Mutating a minibinder against a DUF4878 protein

The target is a DUF4878 domain-containing protein from Hymenobacter.

Target sequence: MMTKCACVVMLVLLGHAFPSFGQAPSPQETEVAQAWHRLLKQLETGSLAASKELMTDTAFASLMQGVKPTAYGEALRRFAVLYQQEPLRVRLLSPTEAALEVGRLDLEAGYYPSGFRIEYRAGKWQLVAYYPSK

Starting binder: SREKAERLYREGLRVLEEEYGVDVSKLERYFSVGVSSQVYYVEHNGDEFYVNIYYDEDSDELAGEVLRNEEEVFERRLR

Computed backbone of the complex, before any changes:
Amino acid sequence: MMTKCACVVMLVLLGHAFPSFGQAPSPQETEVAQAWHRLLKQLETGSLAASKELMTDTAFASLMQGVKPTAYGEALRRFAVLYQQEPLRVRLLSPTEAALEVGRLDLEAGYYPSGFRIEYRAGKWQLVAYYPSK
Amino acid sequence: SREKAERLYREGLRVLEEEYGVDVSKLERYFSVGVSSQVYYVEHNGDEFYVNIYYDEDSDELAGEVLRNEEEVFERRLR
């Protein structure tokens, strides 16, 4: 018997194993999370050509604030690396729009996640807003 | 200003045509926010060229530049 039964019992006891309405990520939330990680993987290349398909002009400008154009590719790669391993929380705003919180939230330590908004456009999810943590 | 951004853009195009023989009709606009944040791209003979317009808050200047394979080959600044 695997020890997973004990872990399930502990989670069930904490969550009171009733039909979970909204507890598990929906198929749409899963799709958004996968799109986010795919987007980060593509940004990790540092390619401006690839990036123009992944974000709006406004999101790009927000990401590149304070960055000289000779460093845009490196900045994209650094952004991708920074967020690739961070905790991700997805909130669907509509079938074609989601709010993302990326990074640790710890009010006692003063850590706030970065905020993003993505929209489904022309067959793919695109970054449309970036709200950096402080 | 808009006039300054247009001047910088045209100077960048002139560099592409005159120094590198690039067909500027193939230039793609990658990103554009207002007149002070613009990125244009073209590939020519295996080289990747960018024309960038950006505002430098530290110097209070609008800058235009041309990059060739990630190396700055032209820069002009207007106050």

All structures and binding outcomes here are computed predictions, not lab measurements.

The first trial is Y30F, on the binder's first strand. The starting design cannot be placed reliably on the target, so Y30 has no contacts to report. As I read the prediction, Y30F is a non-event for binding. Placement stays uncertain without the hydroxyl, and the start remains the incumbent, the best design so far.

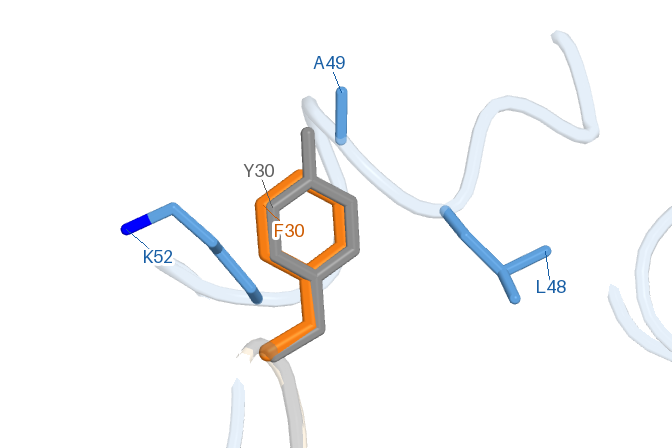
Y30F is shown with the old side chain in gray, the new one in orange, and target L48, A49 and K52 in blue. Dashes in these pictures mark polar contacts in a single prediction; the discussion ignores those that don't recur across predictions.

Next, S32D puts an acid on the same strand, replacing a serine whose partners are equally unknown. Against the target, this variant is predicted to perform worse than the incumbent. It has no dependable pose either, so contacts cannot explain the loss.

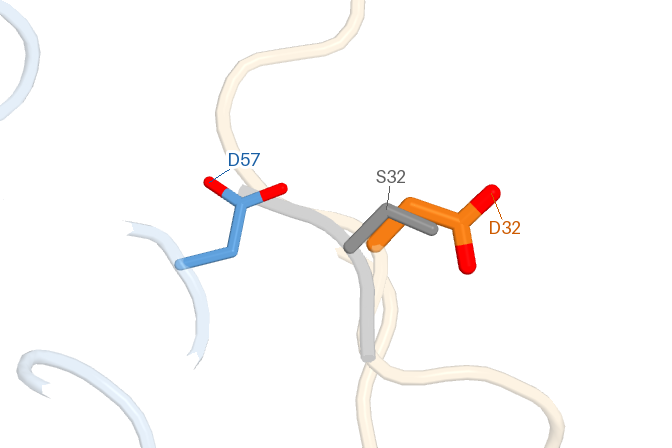
S32D is shown with target D57.

Y30L returns to the tyrosine and swaps its ring for a branched aliphatic chain. With Y30L in place, the target is expected to be engaged better than by the incumbent. The binder now settles into a defined position, with L30 against target L48, A49 and K52. Since phenylalanine made no difference, this helical patch probably prefers leucine's smaller, nonplanar shape to a ring. Y30L is carried forward.

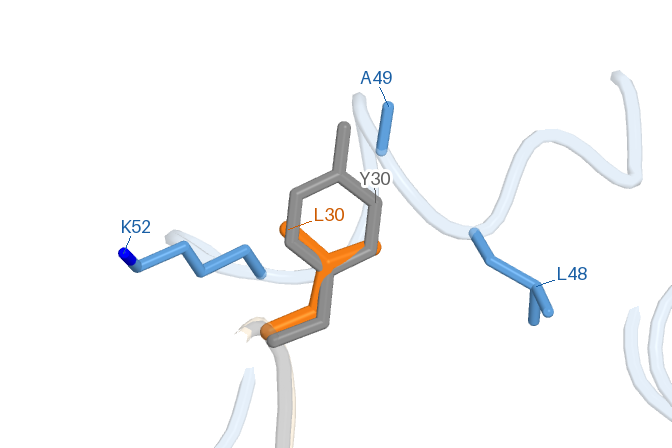
Y30L is shown with target L48, A49 and K52.

F31V shrinks the neighboring binder residue, whose ring lies against target S51, K52, M55 and F60. Under F31V, predicted affinity moves sharply downward. The defined pose is gone, likely because valine is too short to fill the space beside the target's methionine and phenylalanine.

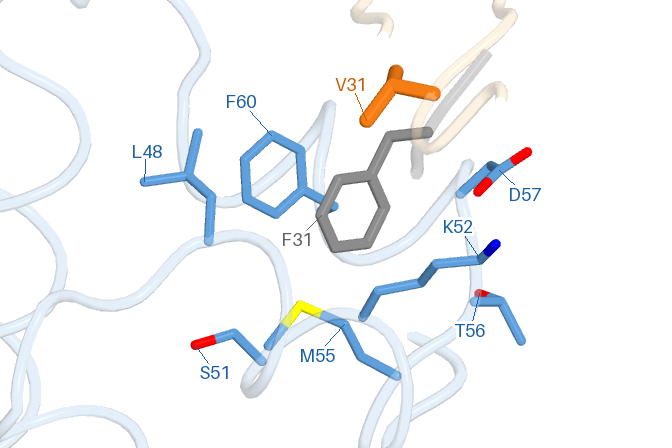
F31V is shown with target L48, S51, K52, M55, T56, D57 and F60.

S32D is now tried on the L30 incumbent, where S32 makes a backbone hydrogen bond to target D57. The model's verdict is impaired binding. The variant cannot be placed with confidence, and repulsion between the new aspartate and target D57 is a plausible cause.

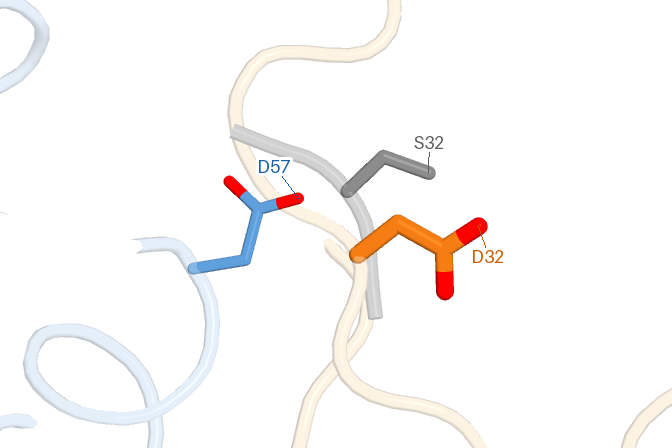
S32D is shown again with target D57.

R29Q removes a positive charge from the first strand, where the arginine only grazes target K52. After R29Q, the binder is predicted to hold on about as tightly as the incumbent does. Q29 makes a backbone hydrogen bond to K52, while binder E28 loses its salt bridge to that lysine. The changes may cancel, or both may matter little. R29 stays.

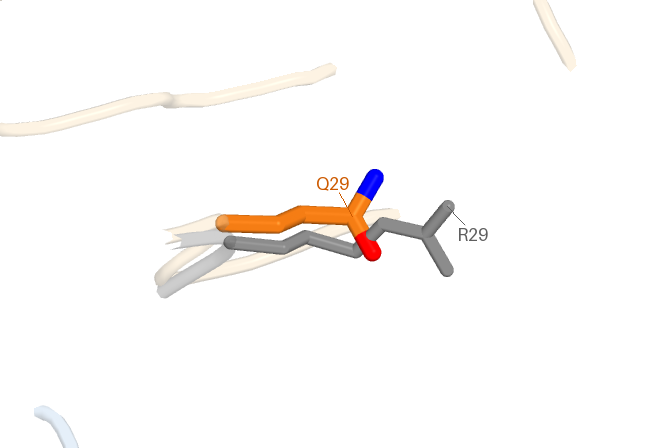
R29Q is shown with no target residue near enough to draw.

E28S replaces the glutamate that forms that salt bridge with target K52. The way I see the prediction, E28S leaves binding where it was. Serine finds no lasting contact with the target, which suggests the bridge is worth little, as is common for charge pairs exposed to water. The incumbent keeps E28.

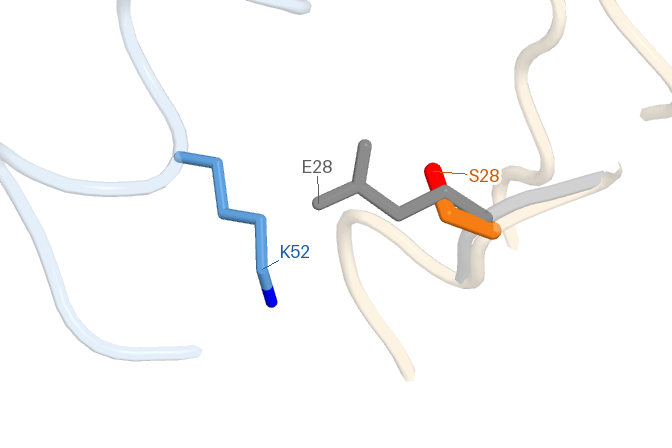
E28S is shown with target K52.

Y50F moves to the binder's third strand, where the tyrosine leans on target L48. The variant performs better than the incumbent in the model. F50 touches the same leucine, so the contacts do not explain the gain. A less polar ring may suit that spot, at least in this version of the binder. Y50F joins Y30L.

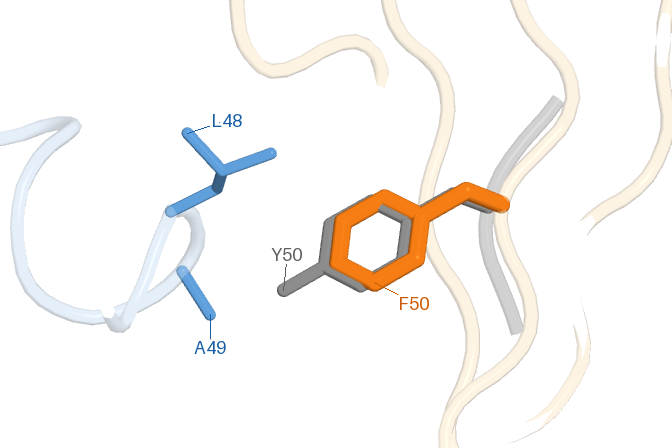
Y50F is shown with target L48 and A49.

R77I, on the fifth strand, replaces an arginine that sits near another positive charge, target K68. With R77I in place, modelled engagement of the target is far worse than the incumbent's, and no reliable pose remains. Removing a like charge might have been expected to help, so the contacts offer no explanation. Perhaps the arginine supports the binder's own structure.

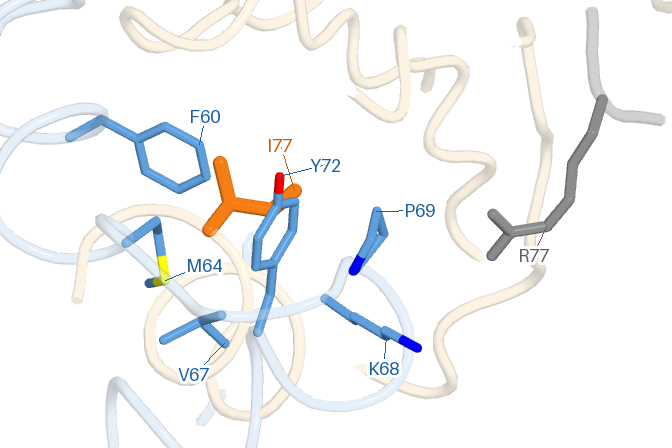
R77I is laid onto the earlier design's pose, with target F60, M64, V67, K68, P69 and Y72.

R29K exchanges one basic residue for another. In the current incumbent, R29 has a backbone hydrogen bond to target K52. Under R29K, computed affinity does not really move. Lysine keeps the bond, and as with glutamine, the side chain seems to matter little for a main-chain contact. R29 stays.

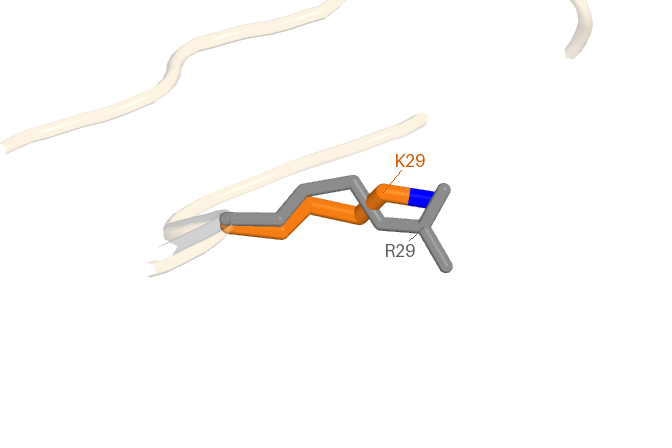
R29K is shown with no target residue close enough to include.

E28Q/F50I alters both the glutamate paired with target K52 and the ring resting on target L48. The model reports weaker binding. The pose becomes uncertain, and the pair is dropped. The earlier tolerance of E28S makes the lost ring the likelier cause, but this trial cannot separate the two mutations.

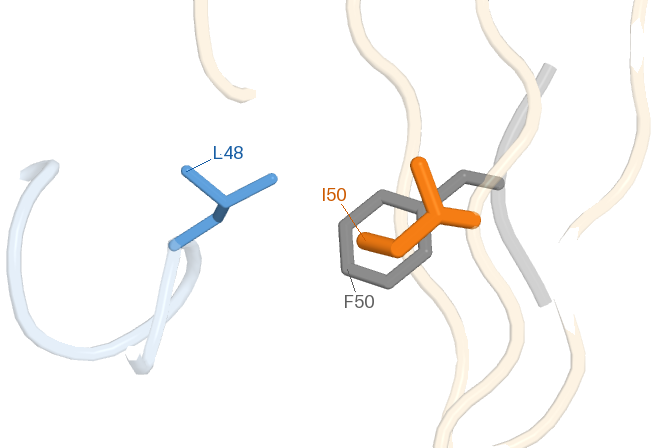
F50I is shown with target L48.

S37L enlarges a second-strand serine that makes no consistent contact with the target. After S37L, the binder is predicted to hold on far more tightly than the incumbent does. Leucine reaches target F60 and A61, probably burying nonpolar surface that serine was too small and polar to cover. S37L is carried forward.

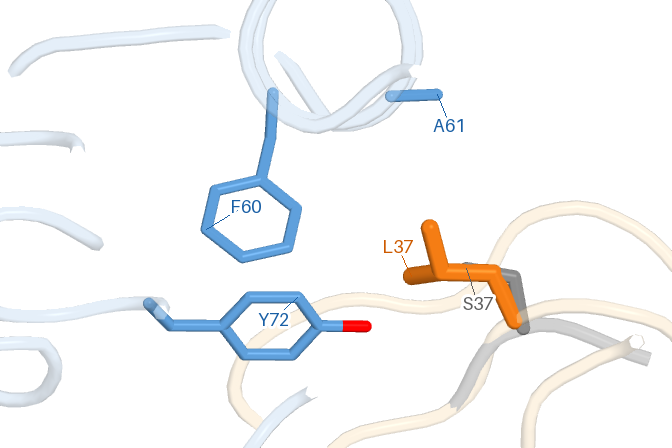
S37L is shown with target F60, A61 and Y72.

V33I adds a carbon to a first-strand valine nestled against target D57 and A61. As I read the model, V33I is a loss for binding. Isoleucine still touches D57 but no longer A61, suggesting that the extra bulk fits awkwardly against this helix. V33 stays.

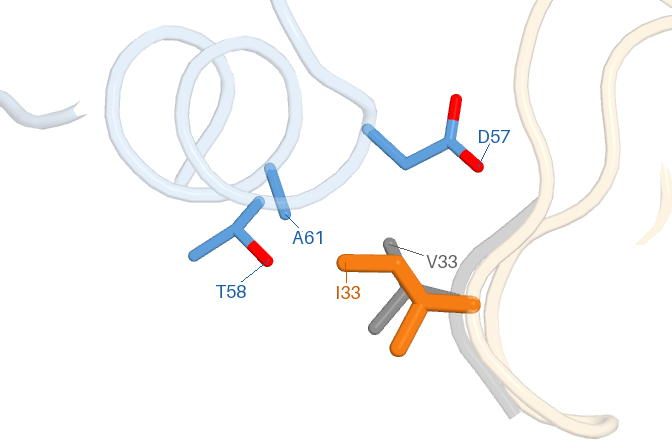
V33I is shown with target D57, T58 and A61.

N52F/Y54W changes two third-strand residues that both touch target P69. Against the target, this variant is predicted to perform better than the incumbent. Both keep that contact, while F52 also reaches target L48 and Y72, and W54 reaches target K68. Elsewhere, binder F31 gains target T56 and D57, and binder L37 takes over from V39 against target Y72. Broader nonpolar coverage is the likely reason, though neither mutation can be credited alone. Both are kept.

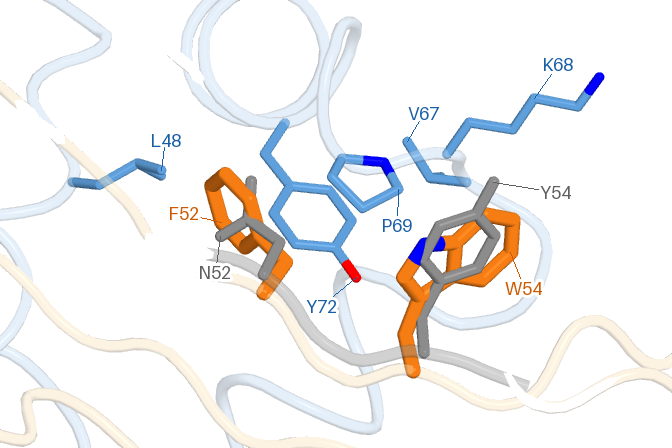
N52F/Y54W is shown with target L48, V67, K68, P69 and Y72.

F50Y restores the hydroxyl to the ring beside target L48. With F50Y in place, the target is engaged about as well as by the incumbent, according to the model. Tyrosine keeps the L48 contact and adds a hydrogen bond to the backbone of target A49. The earlier Y50 lacked this bond, so a partner may now offset the cost of taking the hydroxyl out of water. F50 stays.

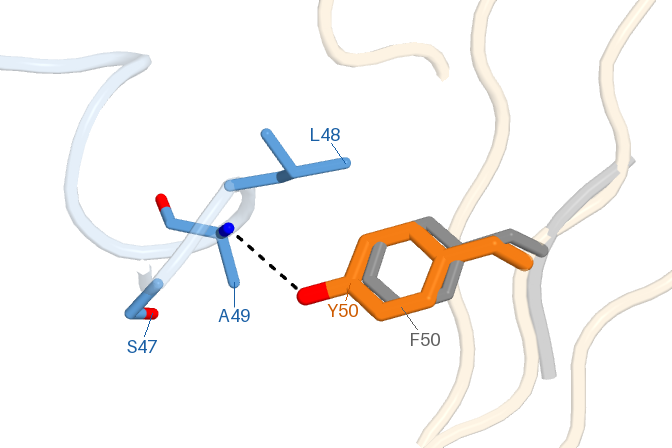
F50Y is shown with target S47, L48 and A49.

F52Y adds a hydroxyl to the binder ring lying among target L48, P69 and Y72. Under F52Y, predicted affinity falls steeply. Tyrosine touches the same residues, but binder F31 loses target T56 and binder W54 loses target K68. The hydroxyl may fit poorly in these largely nonpolar surroundings and nudge the binder out of position. F52 stays.

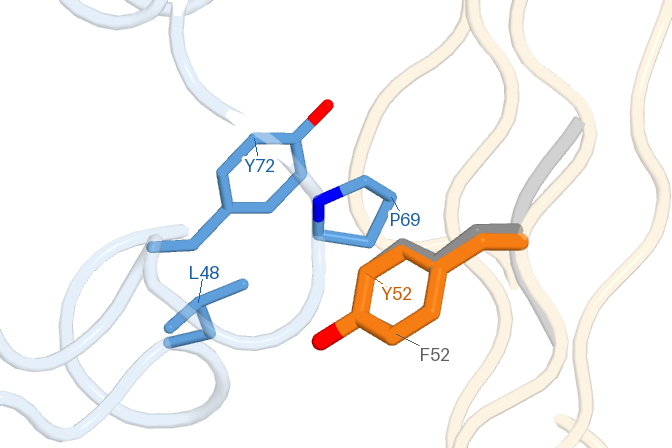
F52Y is shown with target L48, P69 and Y72.

The best design overall is Y30L/S37L/Y50F/N52F/Y54W, which has a confidently modelled interface and is predicted to bind far better than the start.

Final binder: SREKAERLYREGLRVLEEEYGVDVSKLERLFSVGVSLQVYYVEHNGDEFFVFIWYDEDSDELAGEVLRNEEEVFERRLR

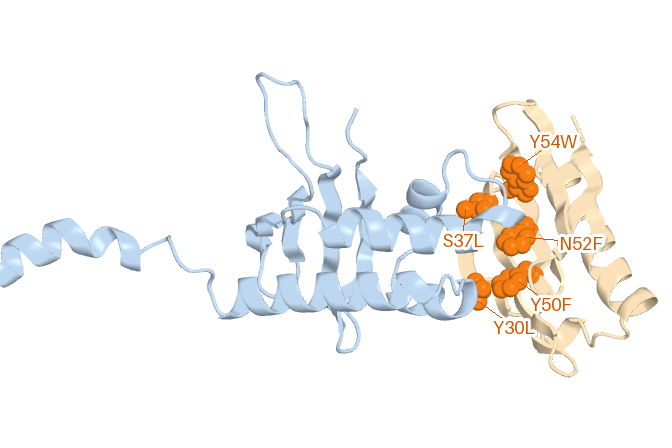
The final complex is shown with the target in pale blue, the binder in pale orange, and side chains that differ from the start as orange spheres.

The predictions favor a binder whose strands lay well-fitted nonpolar side chains against the target's helices. Binder positions 31 and 37 matter greatly: phenylalanine at 31 beside target M55 and F60, and leucine at 37 over target F60 and A61. Leucine is preferred to a ring at 30, and valine to isoleucine at 33. On the third strand, the favored set is an aromatic ring at 50 against target L48, with phenylalanine at 52 and tryptophan at 54 together covering target P69.

Binder positions 28 and 29, near target K52, tolerate the polar replacements tried singly. The predictions argue against shrinking F31, placing an acid at 32 next to target D57, adding a hydroxyl to F52, trading R77 for isoleucine and, less certainly, giving up the ring at 50.